User: The target is the uncharacterized protein YOR238W from Saccharomyces cerevisiae: MDEKVELILVPCHSIWKSSSHPSDNSVNLGQLPEYWHLAPFQYEGNDHLAFIKHGLTAIKLLLQRFDTATVIFSGSQTKKEAGAISEAQSYYFLFEKLIRYVMSNDNIDVPNFDNELRLLLKEVKNLLSSQNVNVDELFYGGSITTEEFSLDSFDNLIYSIYRFEEVNKKFPQKITIIGFAFKMPRFISCHAKAIDYPQSNITYIGIDPKPANYNQTQLSKYYDDLVQMEDKNALSLFSSDWYATKDRLLTKKRSRNPFNRTAPYAQNIFCKENGKRIEGIEDDEEYFETKIKCKMPWSSPRQ

The starting nanobody, numbered sequentially along its chain, is: QLQLVESGGGLVQAGGSLRLSCTASGSDYAMGWFRQGPGKEREFVAYISWSGGSTYYADSVKGRFTISRDNAKNTLYLQMNSLKSEDTAVYYCAAGEWYSDLSYDYWGKGTRVTVSS

Advisor: All structures and outcomes here come from computation, not from experiment.

User: What does Gly32Met+Ser100Gln do to the binder?

Advisor: Predicted binding is greatly reduced, so the starting design remains the running best. Binder Gly32 originally grazes target Pro40, and the backbone of Ser100 hydrogen-bonds to target Arg256. The mutant cannot be placed reliably, so its contacts offer no explanation, though methionine may be too large for the space glycine leaves.

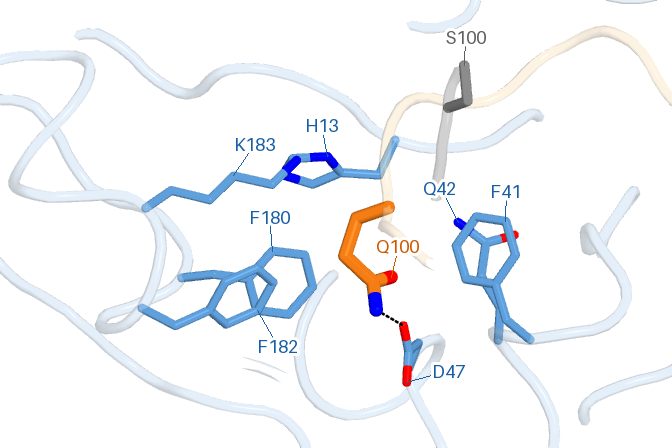
Ser100Gln near target Phe41 and Phe182, with the old binder overlaid on the new pose, the old side chain gray, the new one orange and target residues blue. Only one of the repeated predictions is pictured each time, with dashes for its possible hydrogen bonds; only those that persist from model to model count as bonds in the text.

User: What about Tyr47Ser+Trp98Tyr?

Advisor: The modelled interface improves slightly, and this becomes the running best. Binder Ser47 keeps contact with target Pro40 but gives up Phe41 and Glu44. Binder Tyr98 loses target Tyr222 and Asp225 while retaining Phe41, Met229 and a backbone hydrogen bond to Asn233. Elsewhere, binder Ala30 and Tyr104 now meet target Phe41 and Arg256, respectively, so the smaller side chains may let the nanobody settle differently.

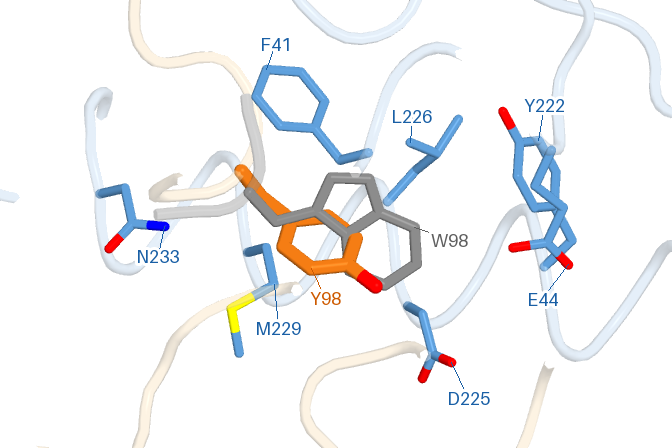
Trp98Tyr beside target Phe41, Met229 and Asn233.

User: And Tyr98Trp+Leu102Phe?

Advisor: This mutant is predicted to bind slightly more weakly and is dropped. Binder Trp98 regains target Asp225. Where binder Leu102 only brushes target Thr78 and Glu87, phenylalanine lies against Asp152, Leu249, Lys252 and Arg256. These mostly charged neighbours may be a poor setting for a large hydrophobic ring.

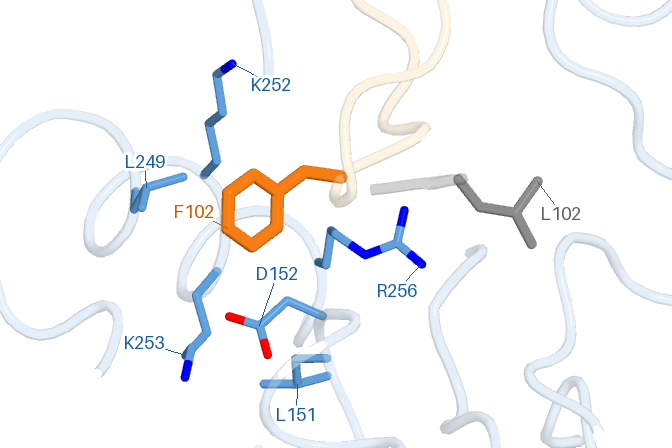
Leu102Phe among target Asp152, Lys252 and Arg256, with the old binder overlaid on the new pose.

User: How does Ser27Asp+Tyr98Trp fare?

Advisor: Predicted binding is essentially unchanged, and the running best stands. Binder position 27 has no lasting target contact in either form. Trp98 adds target Asp225 and Leu226 but loses the bond to Asn233. Binder Asp28 and Ser51 gain contacts while Tyr99 loses its packing against target Phe41, Phe182 and Leu226, so gains and losses may cancel.

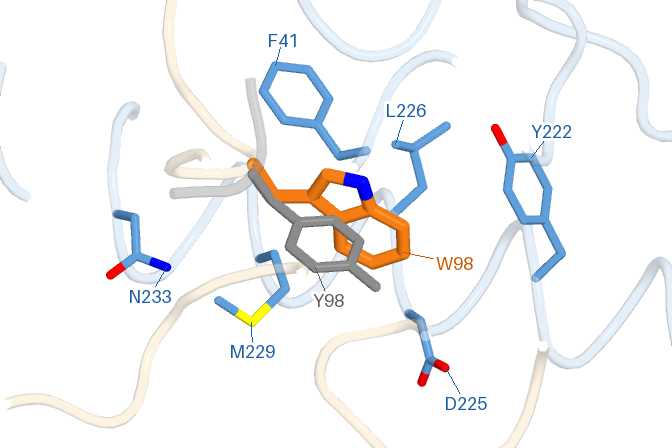
Tyr98Trp with target Phe41, Asp225, Leu226 and Met229.

User: What happens with Tyr98Trp+Tyr106His?

Advisor: The pair is predicted to be neutral and is not kept. Binder Trp98 engages target Phe41, Met229 and Asn233 just as tyrosine does, and neither residue at binder position 106 steadily touches the target. A new hydrogen bond from binder Tyr99 to the backbone of target Phe41 brings no evident benefit.

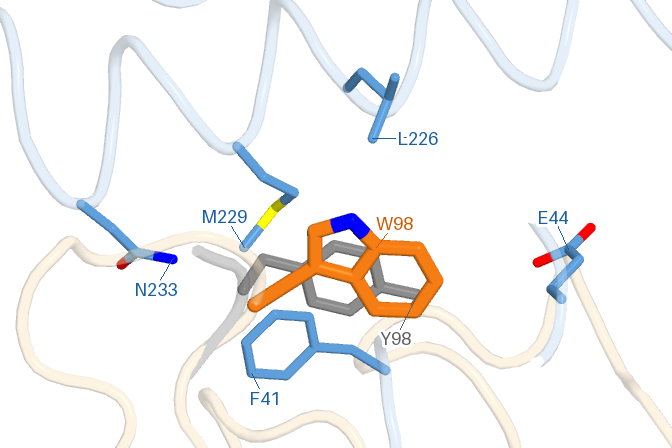
Tyr98Trp near target Phe41, Met229 and Asn233.

User: And Ser47Ala+Tyr98Trp?

Advisor: These edits are expected to hurt slightly, so neither carries forward. Binder Ala47 has looser contact with target Pro40 than serine does, while Trp98 adds target Asp225 and Leu226. Losing the serine hydroxyl may matter, but this mutant does not isolate it.

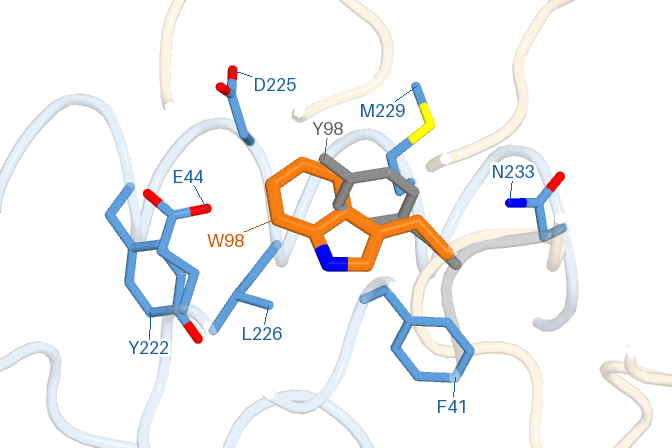
Tyr98Trp among target Phe41, Asp225, Leu226 and Met229.

User: What does Tyr98Trp+Ser100Ala give?

Advisor: Predicted binding stays about the same, as does the running best. Binder Trp98 adds target Tyr222, Asp225 and Leu226, and Ala100 rests against target Asn233 where serine makes only glancing contacts. Binder Tyr104, however, leaves target Arg256. The broader reach of tryptophan again seems to buy little.

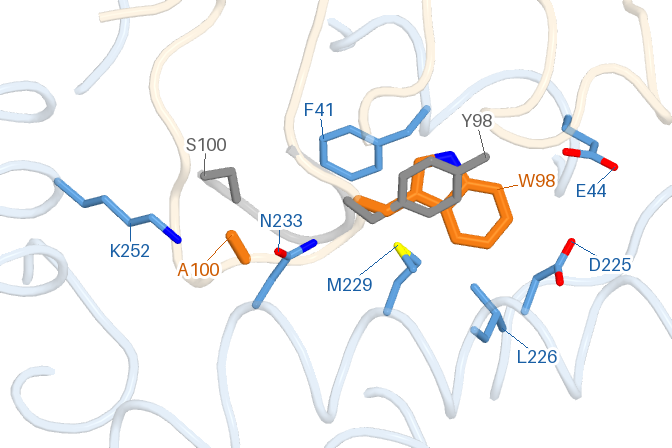
Tyr98Trp+Ser100Ala beside target Phe41, Met229, Asn233 and Lys252.

User: How about Ser54Arg+Tyr98Pro?

Advisor: This mutant is predicted to bind more tightly and becomes the running best. Binder Ser54 offers only a hydrogen bond to target Glu44, whereas arginine forms salt bridges with Glu44 and Asp225 and lies against Tyr222. Its length and positive charge plausibly suit this acidic patch. Binder Pro98 preserves the contacts with target Phe41, Met229 and Asn233 without an aromatic ring. Either edit could contribute.

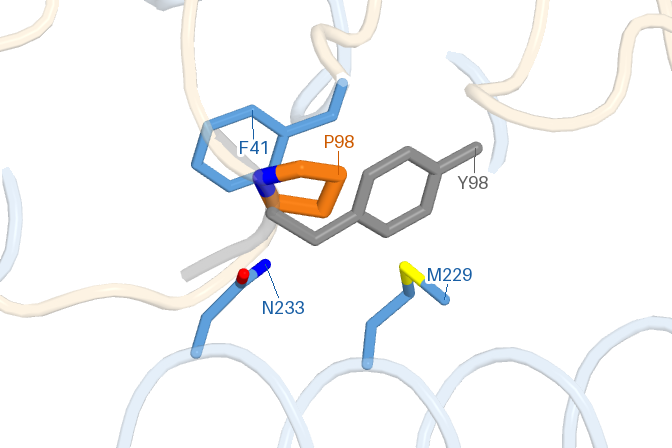
Tyr98Pro with target Phe41, Met229 and Asn233.

User: What follows from Arg54Thr+Pro98Trp?

Advisor: The modelled interface deteriorates sharply, and both edits are discarded. Binder Thr54 touches target Glu44 and Tyr214 but cannot form arginine's salt bridges. Trp98 keeps proline's contacts and adds target Tyr222. Since earlier Trp98 mutants change little, the lost charge is the likelier cause, although proline's rigidity could also count.

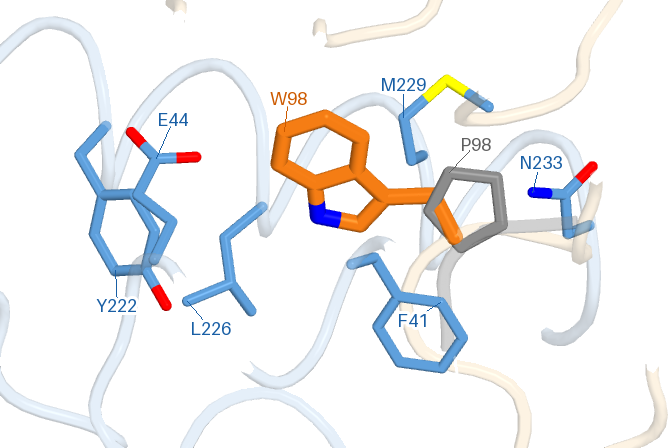
Pro98Trp near target Phe41, Tyr222 and Met229.

User: And Ala95Glu+Pro98Leu+Ser100Leu?

Advisor: Together they are predicted to be neutral, leaving the running best in place. The pose shifts, though binder position 95 still only skims target Pro40. Binder Leu98 adds target Phe182 and Leu226 but loses the bond to Asn233, and Leu100 reaches target Lys252 and Arg256. Binder Asp28 and Tyr29 make new polar contacts, perhaps offsetting losses at Ser47, Arg54 and Tyr99.

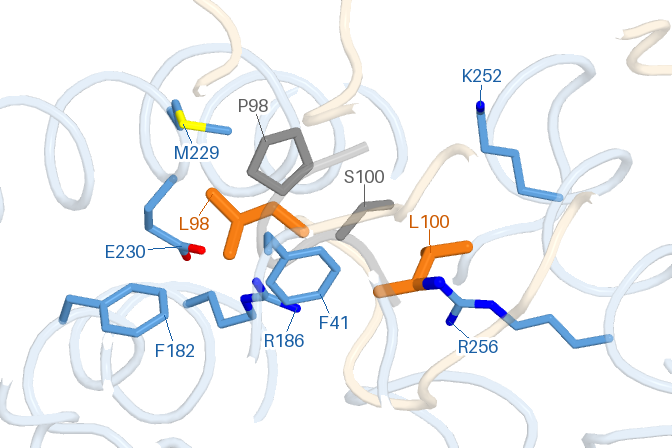
Pro98Leu+Ser100Leu among target Phe41, Phe182, Lys252 and Arg256.

User: What does Leu102Thr do alone?

Advisor: It is expected to help slightly and joins the running best. Binder Leu102 leans on target Lys252 and bonds through its backbone to Arg256, whereas threonine touches the target only lightly. Its neighbours take over: binder Ser100 gains hydrogen bonds to target Lys252 and Arg256, and binder Asp101 a salt bridge to Arg256. A smaller, polar residue may free the loop to engage this basic patch, outweighing contacts lost by binder Ser47 and Tyr99.

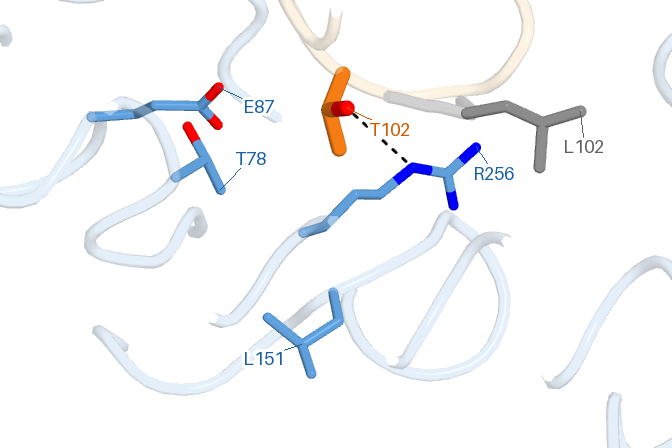
Leu102Thr near target Thr78, Glu87, Leu151 and Arg256, with the old binder overlaid on the new pose.

User: What about Asp28Gln+Ser49His+Tyr104Trp?

Advisor: The combination is predicted to be strongly deleterious and is set aside. Beforehand, binder Asp28 and Ser49 just graze target Lys232 and Asp225, respectively, and Tyr104 rests on target Ser255. No dependable binding geometry emerges for the mutant, so the contacts cannot show which edit is responsible.

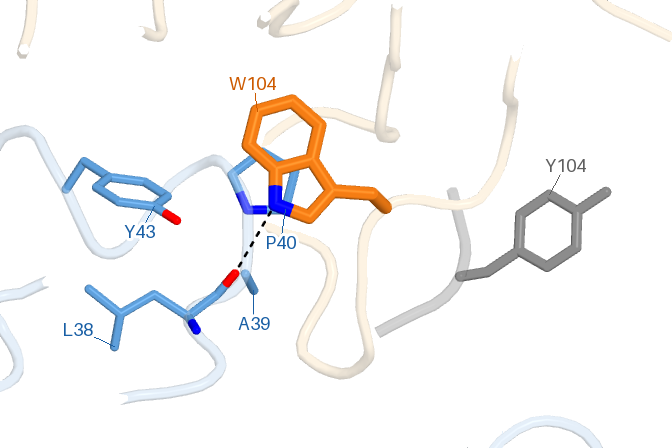
Tyr104Trp near target Leu38, Pro40 and Tyr43, with the old binder overlaid on the new pose.

User: And Arg54Ser+Pro98Trp+Thr102Met?

Advisor: Predicted binding is much reduced, so the running best holds. Binder Ser54 loses the salt bridges to target Glu44 and Asp225, while Trp98 merely matches proline's contacts. Binder Met102 gains target Thr78, Ser255 and Arg256, but binder Trp50, Glu97 and Ser100 lose polar interactions. Extra packing apparently cannot replace them.

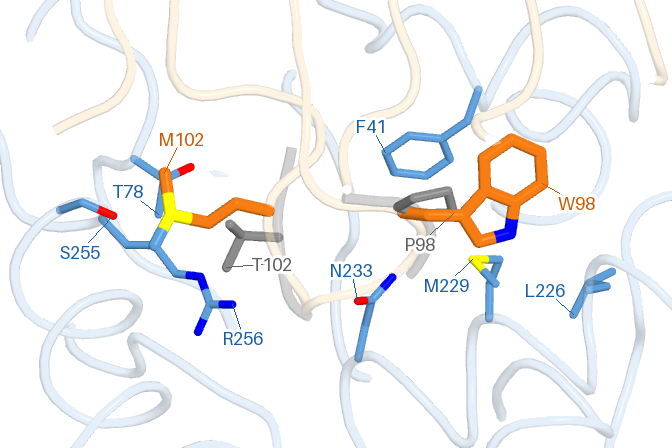
Pro98Trp+Thr102Met with target Phe41, Thr78, Met229 and Arg256.

User: How does Arg54Leu+Ser100Glu+Ser103Tyr do?

Advisor: It is predicted to bind far more weakly and is not adopted. Binder Leu54 trades the salt bridges for contact with target Gln218 and Lys221. Binder Glu100 pairs with target Arg186 and Arg256, and Tyr103 spreads across target Thr78, Glu87, Leu151 and Asp152, far beyond serine's reach. Meanwhile, binder Pro98 loses target Phe41 and Asn233. Removing Arg54 is again a likely cause, though not an isolated one.

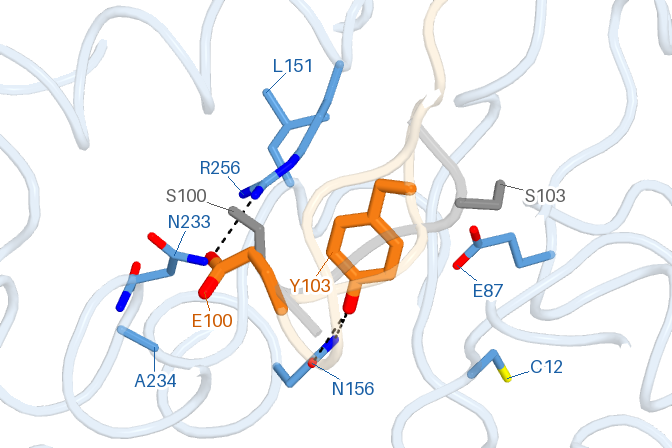
Ser100Glu+Ser103Tyr among target Glu87, Leu151, Asn156 and Arg256.

User: Which design is best overall?

Advisor: The nanobody carrying Tyr47Ser+Ser54Arg+Trp98Pro+Leu102Thr is predicted to bind far more tightly than the start, with moderate confidence in its modelled interface. Its sequence is: QLQLVESGGGLVQAGGSLRLSCTASGSDYAMGWFRQGPGKEREFVASISWSGGRTYYADSVKGRFTISRDNAKNTLYLQMNSLKSEDTAVYYCAAGEPYSDTSYDYWGKGTRVTVSS

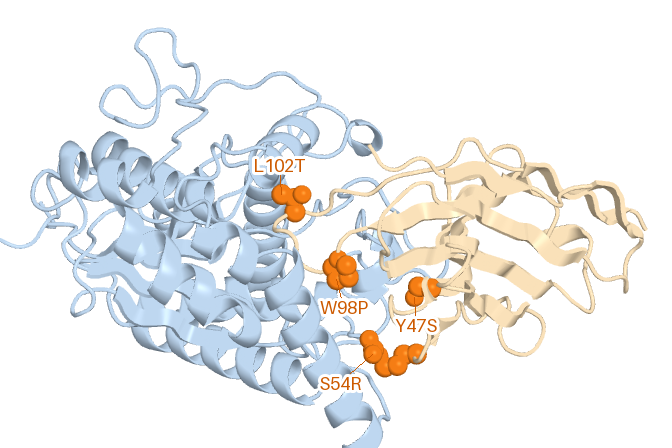
The final complex, with the target pale blue, the binder pale orange and side chains differing from the start as orange spheres.

User: What does this target want from a binder?

Advisor: The predictions favor a hydrophobic centre flanked by complementary charges. Binder Phe34, Phe44 and Tyr56 cover target Tyr43, and binder Tyr99 sits among target Phe41, Phe182 and Leu226. Binder position 98 needs only enough nonpolar surface to meet target Phe41 and Met229, which proline supplies.

Around that centre, they favor arginine at binder position 54 to bridge target Glu44 and Asp225. Binder Glu97, Ser100 and Asp101 provide acidic or hydrogen-bonding partners for target Arg186, Arg248, Lys252 and Arg256, and small polar residues suit binder positions 47 and 102.

The predictions argue against replacing Arg54 or adding bulk at 98 or 102 merely to gain contacts. The combinations that enlarge positions 32 and 100, or alter 28, 49 and 104, are also best avoided.